Nanobody variants against a Gemmata RNA methyltransferase

A phenylalanine on a loop marks the site where this nanobody meets its target, an RNA methyltransferase from Gemmata. All structures and binding outcomes here are computed predictions, and none has been measured.

Target sequence: MPGPRKTSAKATTDPQLVERVRVVLNGTRSVVEKKLFGGIAWLLNGNVCVGVWQRWLIARLGGDDVAALRDPNVRPFDITGKPMRGWVKVEPAGCATDDELRDWVQQCVAFVRTLPVK

Starting nanobody: QVQLQESGGGLVQAGGSLRLSCAASGTNFRIFGMGWYRQAPGKERELVASIIDYIGINYADSVKGRFTISRDNAKNTVYLQMNSLKPEDTAVYYCAVFTTDIDDDNTIKTYWGQGTQVTVSS

Predicted complex (target, then binder):
């Protein structure tokens, strides 16, 4: 039997993590904040770059996703129930310090800058 | 609430093609993605293909190059074009629709179709 005919999960986006990401992205040109997927996303030149969803930082890393997944604080981004290549979610412990968060966000920015402007 | 109507399944010989469709209707929701999952007897349900706003399209490795997902936003309908079908593709295929409530963007709901059987004979 398939699972329930519908599945519901309340997405409670961590507002402190959102504010921390805003601080890190302060001064980065061409960034737009949007409410997406029950969370907050930051788009760089029209491309989703980084987000906050529930308790997790959502990081777009492109091909570096495989290496990042070796970290025990990093999990596949699976909003559809299946890993999405190029994306990871980072547990709070993996971005607890401002230096850790900045490192993640800067990796995302570096990757997204290789993509066509939208 | 969201109602889903799936169609397009059936019996086909290996190498053949089928096109699945799933139309979403209802009120008080915003769709941010749609997808197709499948479940063969005795196996876990697996993602086949998904299309998510601002993120893009994702395919299971086993179907890349053979299956194509597309969406008609005006009709709230998702399609799965399945070419070069193999007996291993035999499964019940389920439409999934990913929504938020219109007045509560933080609540995510996934709606599932009742399933349509695809049988690929050798």
């Amino acid at each position: 039997m398939p699972g329930p005919r519908k599945t519901s999960a309340k997405a409670t986006t961590d507002p402190q993590l959102v504010e921390r990401v805003r601080v890190v992205l302060n001064g980065t040109r061409s960034v737009v904040e949007k409410k997406l997927f029950g969370g907050i996303a930051w788009l760089l030149n029209g491309n989703v770059c980084v987000g906050v969803w529930q308790r997790w930082l959502i990081a777009r890393l492109g091909g570096d996703d495989v290496a990042a997944l070796r970290d025990p604080n990093v999990r596949p981004f699976d909003i559809t129930g299946k890993p999405m290549r190029g994306w990871v979610k980072v547990e709070p412990a993996g971005c607890a310090t401002d230096d850790e968060l900045r490192d993640w966000v800067q990796q995302c920015v570096a990757f997204v800058r290789t993509l066509p402007v939208k | 609430q969201v109602q889903l109507q799936e169609s397009g399944g059936g019996l086909v010989q290996a190498g053949g093609s089928l096109r699945l469709s799933c139309a979403a209707s209802g009120t008080n929701f915003r769709i941010f993605g749609m997808g197709w999952y499948r479940q063969a007897p005795g196996k876990e349900r697996e993602l086949v293909a998904s299309i998510i706003d601002y993120i893009g399209i994702n395919y299971a490795d086993s179907v890349k190059g053979r299956f194509t997902i597309s969406r008609d936003n005006a009709k709230n309908t998702v399609y799965l074009q399945m070419n070069s079908l193999k007996p291993e593709d035999t499964a019940v295929y389920y439409c999934a629709v990913f929504t938020t409530d219109i007045d509560d963007d933080n609540t995510i709901k996934t709606y599932w179709g009742q399933g349509t059987q695809v049988t690929v004979s050798s």

Numbering is sequential along each chain and follows no antibody scheme. The phenylalanine is target F37, surrounded at the start by binder F32, I52, I55 and I108. Nearby, binder Y37, I52 and F98 meet T80 on a second target loop. All edits are to the binder.

Round 1. F32I+D53I changes a CDR1 ring that rests on target F37 and I79, and a CDR2 aspartate that grazes F37. Predicted binding is about the same, so the start remains the best design so far. Both isoleucines lie against F37, and the added contact at 53 may offset the loss of I79.

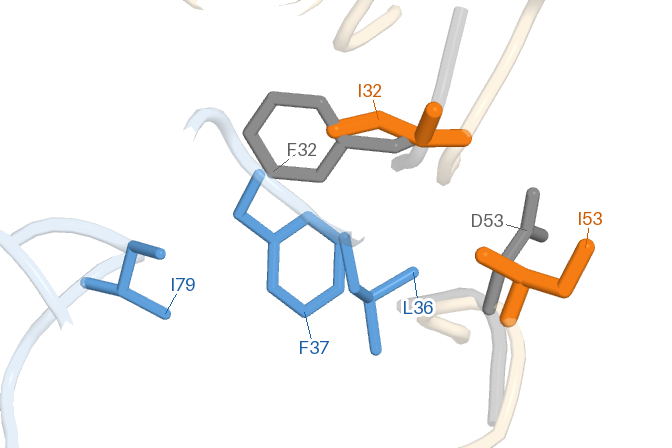
F32I+D53I beside target L36, F37 and I79, with old side chains gray, new ones orange and target residues blue. In every panel, a dashed line is a polar contact in that particular model; the description keeps to bonds found in a majority of the models.

Round 2. F32I+N106D pairs the same CDR1 edit with one in CDR3, where N106 brushes target K10, A11, T13 and G38. Expected binding again holds level, and neither edit is kept. In a shifted pose, I32 retains target F37 and D106 settles on G38, apparently an even trade.

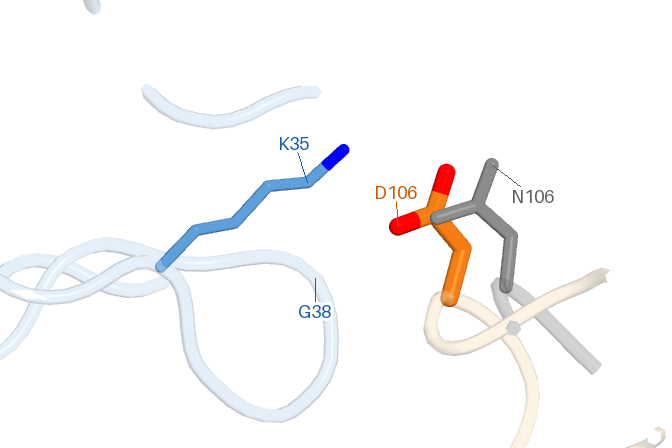
N106D near target K35 and G38, with the old binder laid onto the new pose.

Round 3. F98L+I108H alters two CDR3 residues: F98 lies on target T80, and I108 on target F37 and W53. The variant is expected to be a weaker binder. It cannot be placed reliably, so lost nonpolar contact is only a plausible cause, and either edit could be responsible.

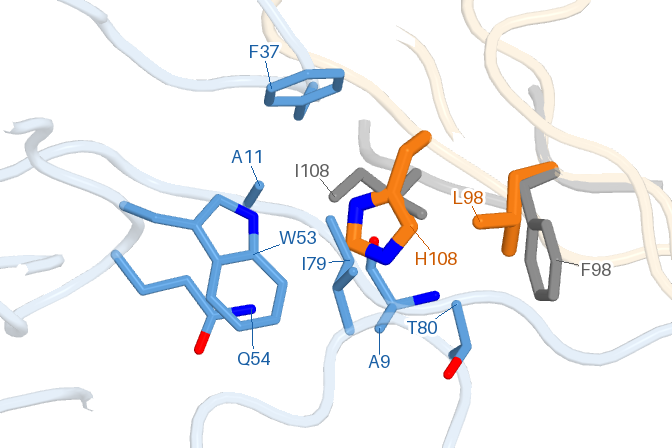
F98L+I108H laid onto the earlier pose, near target F37, W53 and T80.

Round 4. S50F+T100I replaces a CDR2 serine with no lasting contact and a CDR3 threonine that skims target G38. There is no clear change in predicted binding, and the start stays. F50 reaches target T80 and M84 and I100 reaches F37, while binder L47 leaves target K82. Extra hydrophobic contact alone seems insufficient.

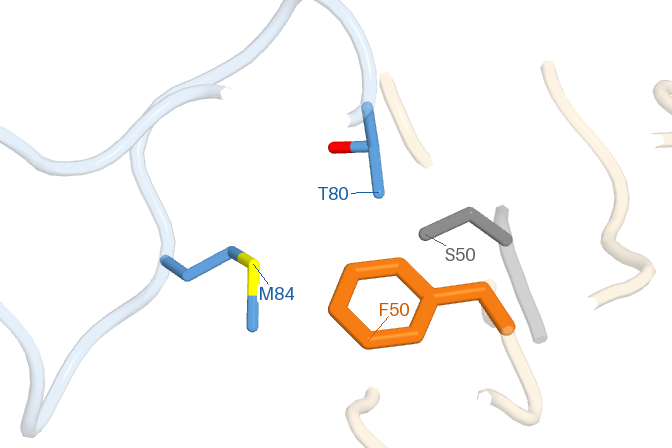
S50F beside target T80 and M84.

Round 5. F32I+G33A+D53I revisits F32, on target F37 and I79, and D53, at the edge of F37, and adds a methyl to CDR1 G33, which has no steady partner. Predicted binding is stronger, making this the best design so far. A33 only grazes target T80, but the pose shifts: binder S50 now hydrogen-bonds to T80, and binder I52 reaches I79. I32 stays on F37, which I53 just brushes. G33A is the sole difference from round 1, so it makes the difference in this background, perhaps by restricting the backbone and reseating its neighbors.

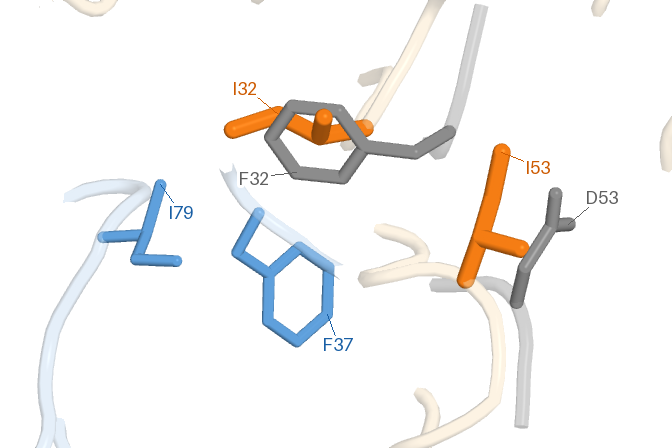
F32I+D53I beside target F37 and I79.

Round 6. F98L+D104N, made on this new background, removes the ring lying on target T80 and neutralizes an aspartate that now has no steady contact. Predicted binding is much weaker. No dependable pose emerges. Suspicion falls on F98L, shared with round 3, though the lost charge could also matter near the target's lysines.

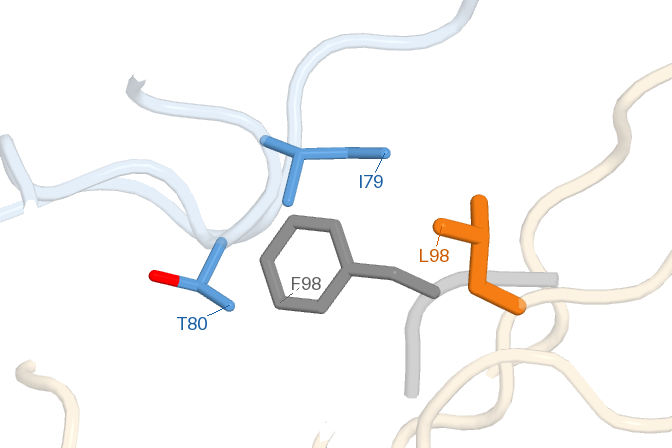
F98L beside target I79 and T80.

Round 7. In Y54G+I55F+F98L, Y54 starts against target K34 and L36, with a hydrogen bond to K34. I55 sits among target F37, M84 and W87, and F98 on T80. A much weaker binder is expected. The nanobody docks differently, with G54 skimming target I79, F55 on W56 and L98 on F37. Removing two aromatic contacts together probably undermines the earlier pose.

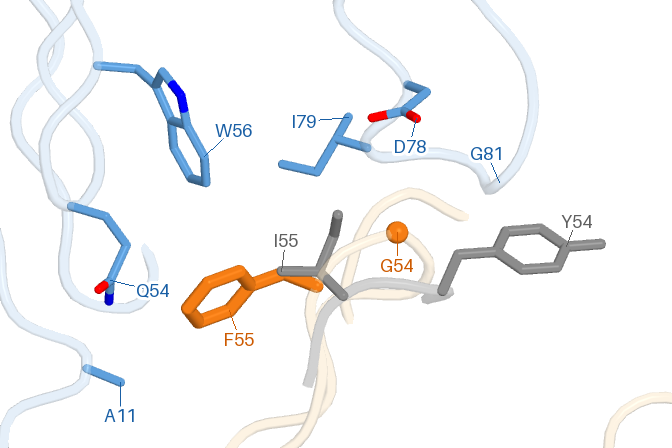
Y54G+I55F near target W56 and I79, with the old binder laid onto the new pose.

Round 8. Y54N+I55V+D105S shortens the same CDR2 pair, along with D105, which forms a salt bridge with target K35 and a backbone hydrogen bond with G38. Predicted binding weakens. N54 keeps only target L36, and S105 hardly reaches K35 or G38, while V55 retains its hydrophobic partners and adds target F77. The losses at 54 and 105 are candidate causes, but cannot be separated.

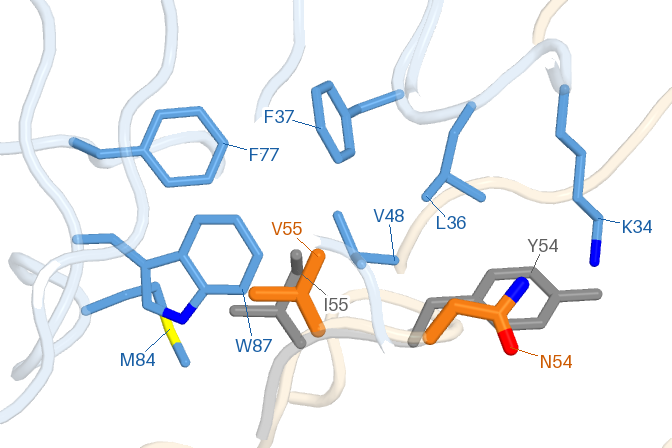
Y54N+I55V among target K34, L36, F37, M84 and W87.

Round 9. F98Y+D105G adds a hydroxyl to the ring on target T80 and deletes the side chain paired with target K35. This is expected to be a far weaker binder. Its placement is uncertain. The hydroxyl may fit poorly, or glycine may loosen CDR3.

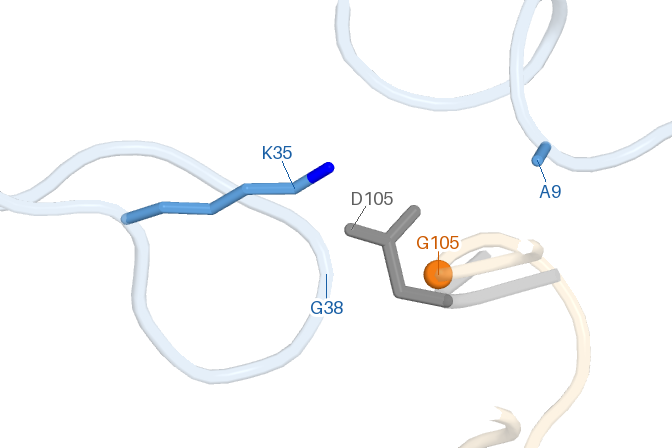
D105G laid onto the earlier pose, near target A9, K35 and G38.

Round 10. Y54G+I55M+F98L puts methionine at the position facing target F37, M84 and W87, while removing the Y54 ring from target K34 and L36 and the F98 ring from T80. Predicted binding is far weaker. In a different pose, G54 makes a backbone hydrogen bond with target I79, and M55 lies on target W53, W56 and F77. The resemblance to round 7 points toward the shared Y54G+F98L.

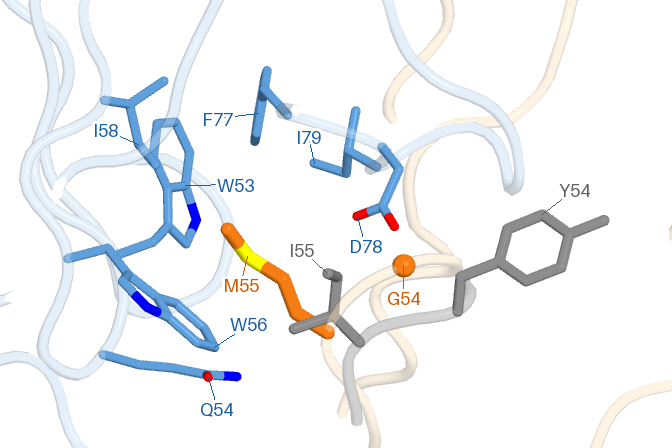
Y54G+I55M near target W53, W56, F77 and I79, with the old binder laid onto the new pose.

Round 11. S50N+N106S changes the serine hydrogen-bonded to target T80 and an asparagine loosely touching target A11 to T13, G38 and Q54. The result is expected to be a weaker binder. The pose shifts, leaving N50 and S106 in marginal contact with T80 and G38. Binder Y37 and R45 gain hydrogen bonds, but binder I52 leaves target I79 and binder N58 loses its bond to P83. Asparagine may fit beside T80 less neatly than serine.

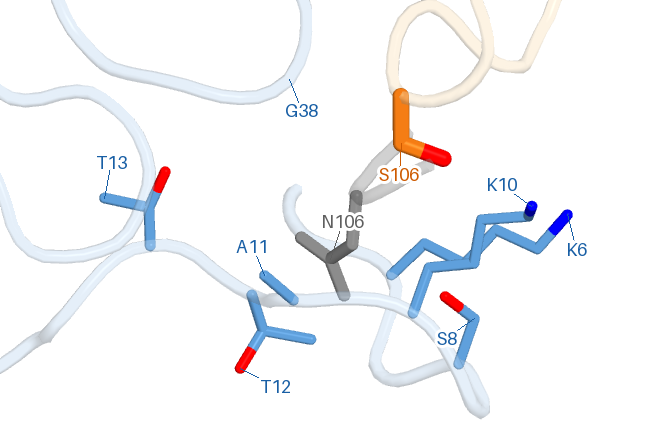
N106S near target A11, T12, T13 and G38.

Round 12. I32L+I52W+Y59E involves I32, on target F37; I52, amid target F37, I79, T80 and M84; and Y59, whose backbone bonds to target K82. Predicted binding is much weaker. There is no trustworthy pose to inspect, but tryptophan may be too large for the space between the two target loops.

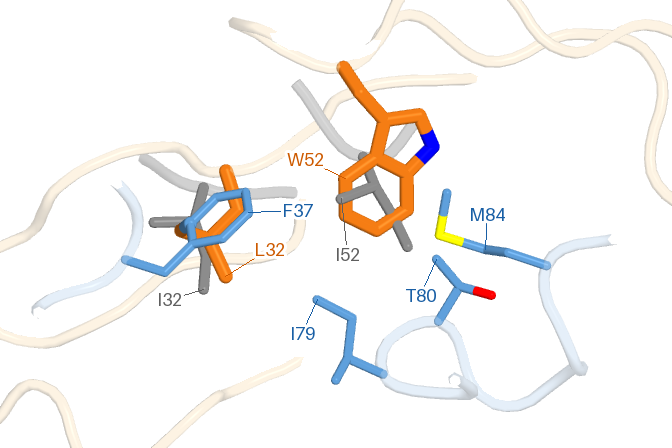
I32L+I52W beside target F37, I79, T80 and M84.

Round 13. I52W+D103V enlarges the same enclosed isoleucine and replaces a CDR3 aspartate with no stable contact. Again a much weaker binder is expected, and no reliable pose forms. A similar result with different companions strengthens the case against I52W without isolating it.

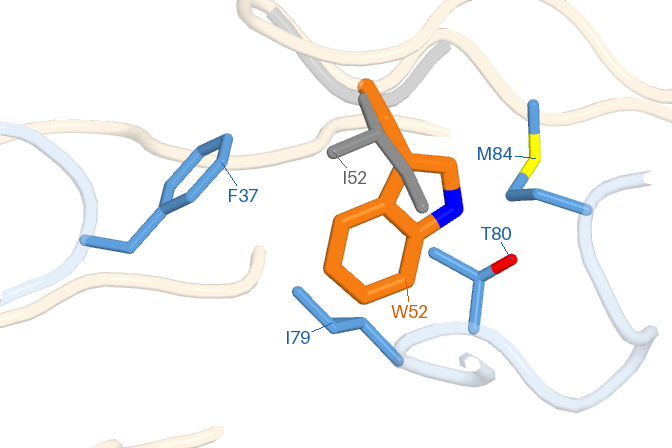
I52W laid onto the earlier pose, among target F37, I79, T80 and M84.

Round 14. S50T+I108F adds a methyl to the serine bonded to target T80 and puts a ring where I108 meets target W53. Predicted binding weakens sharply. The pose shifts: T50 makes no steady contact, F108 lies on target F37, and binder D104 pairs with target K10. As in round 11, losing the T80 hydrogen bond may contribute, though the bulkier F108 could also be the cause.

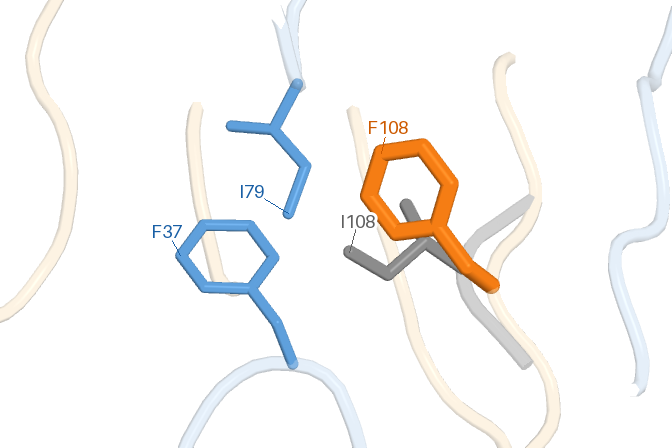
I108F near target F37 and I79, with the old binder laid onto the new pose.

Round 15. Y54R+Y59R replaces the tyrosine on target K34 and L36 and the one whose backbone bonds to target K82. The variant is expected to be a far weaker binder. Its pose is unresolved, but both edits put positive charge at positions facing lysines, making repulsion a reasonable guess.

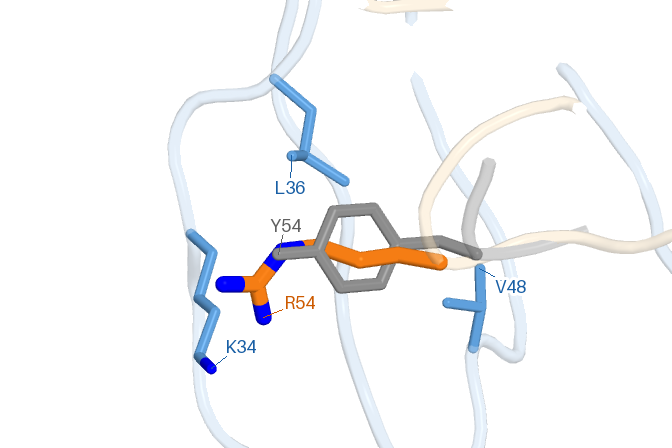
Y54R beside target K34, L36 and V48.

Round 16. I32F+I55F+N106D enlarges I32, on target F37, and I55, on target F37, M84 and W87, and gives the loosely engaged N106 a charge. Predicted binding is essentially unchanged, so the round 5 design stays. In a shifted pose, F32 holds F37, F55 adds target V48 and F77, and D106 gains a salt bridge to K35 and a backbone bond to A11. Losses elsewhere, including binder I52 on F37, may cancel these gains. Position 55 appears able to accommodate a ring.

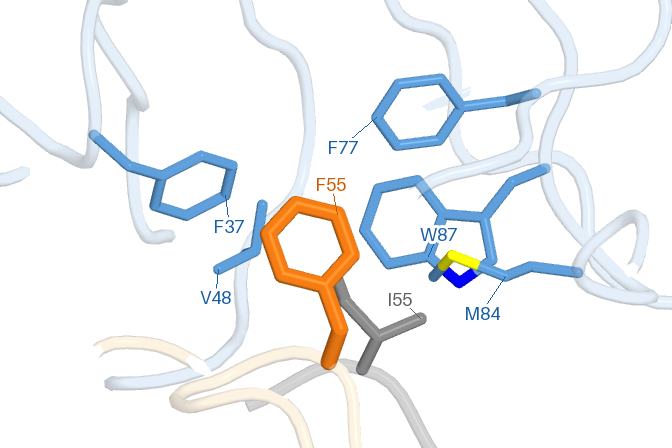
I55F among target F37, V48, F77, M84 and W87.

Round 17. I32F+Y59D changes the isoleucine on target F37 and the tyrosine with a backbone bond to target K82. This is expected to be a stronger binder and becomes the best design so far. F32 spans target F37 and I79, and binder I53, Y54 and T100 close on F37 as I52 leaves it. D59 only brushes K82, though its negative charge may suit that neighborhood. Neither edit can take sole credit.

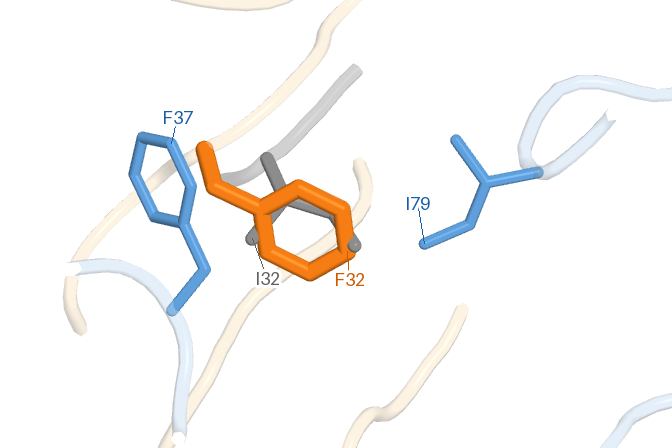
I32F beside target F37 and I79.

Round 18. I52T+T110W alters I52, now on target I79 and T80, and CDR3 T110, which grazes target R5. Predicted binding is much weaker. The nanobody finds no convincing placement. A smaller, polar residue may serve the largely nonpolar site at 52 poorly, but the added tryptophan could also interfere.

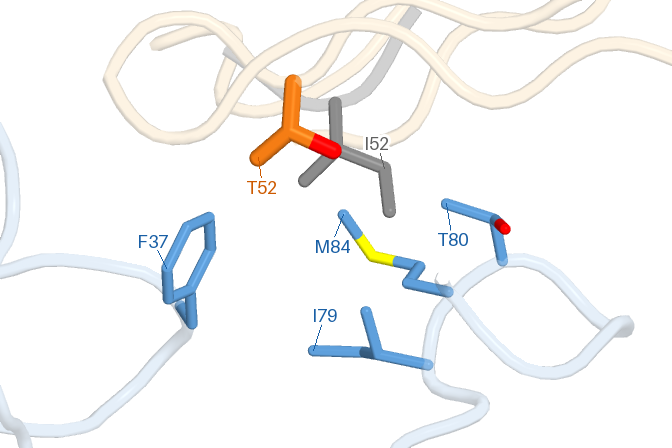
I52T beside target F37, I79, T80 and M84.

Round 19. F32Q+D105H replaces the ring on target F37 and I79 and the aspartate bonded to target K35 and G38. Predicted binding is much stronger, and both edits are kept. Q32 lies against F37 and hydrogen-bonds to its backbone, while H105 rests on K35 without a salt bridge. Binder A33 and I52 take over from I53 and Y54 on F37, and binder Y37 presses on target T80. Glutamine's mix of packing and hydrogen bonding may explain the gain, but its effect cannot be separated from histidine's.

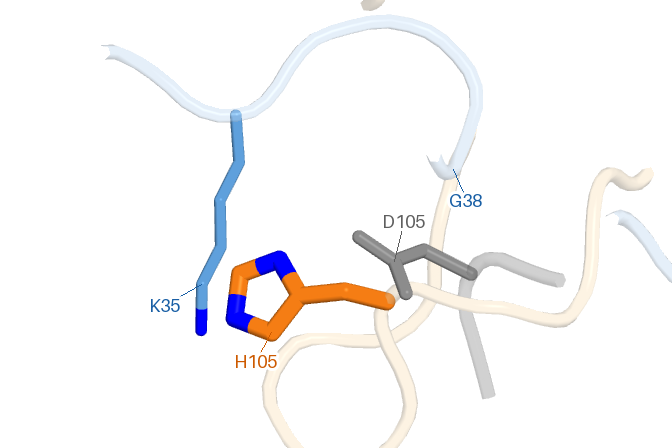
D105H beside target K35 and G38.

The round 19 design is the best overall. It differs from the start by F32Q+G33A+D53I+Y59D+D105H and is expected to be a much stronger binder, with a confidently modelled interface.

Final nanobody: QVQLQESGGGLVQAGGSLRLSCAASGTNFRIQAMGWYRQAPGKERELVASIIIYIGINDADSVKGRFTISRDNAKNTVYLQMNSLKPEDTAVYYCAVFTTDIDDHNTIKTYWGQGTQVTVSS

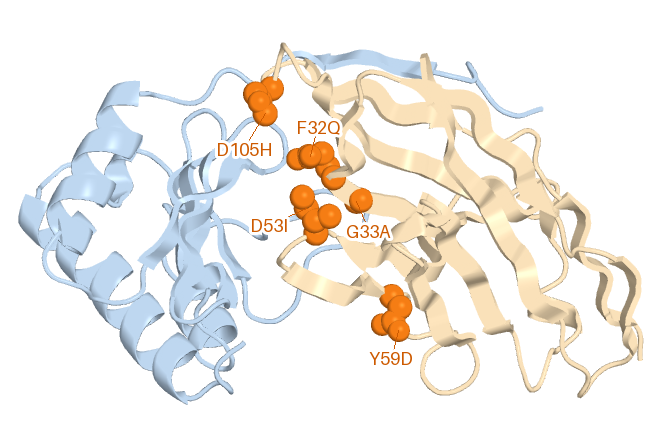
The whole final complex, with the target pale blue, the binder pale orange and side chains that differ from the start as orange spheres.

The predictions favor a binder that fits closely around target F37 and T80. Binder I52 and F98 touch both, supported by alanine at 33, a serine at 50 that bonds to T80, and a glutamine at 32 that reaches the F37 backbone. Tyrosine at 54 covers target K34, L36 and L43, and a hydrophobic residue at 55 meets target V48, M84 and W87.

At the rim, the favored design places acidic D59 and D61 by target K82 and D104 by target K10, although the salt bridge from 105 is dispensable when Q32 and H105 come together. Binder N106, I108, T110 and W112 pair with the target's N-terminal stretch through backbone hydrogen bonds.

The predictions disfavor variants with tryptophan or threonine at 52, leucine or tyrosine at 98, asparagine or threonine at 50, histidine or phenylalanine at 108, no ring at 54, or arginines facing the target's lysines. Each of these came with other edits, so the firmest cautions are the recurring ones: keep I52, Y54 and F98.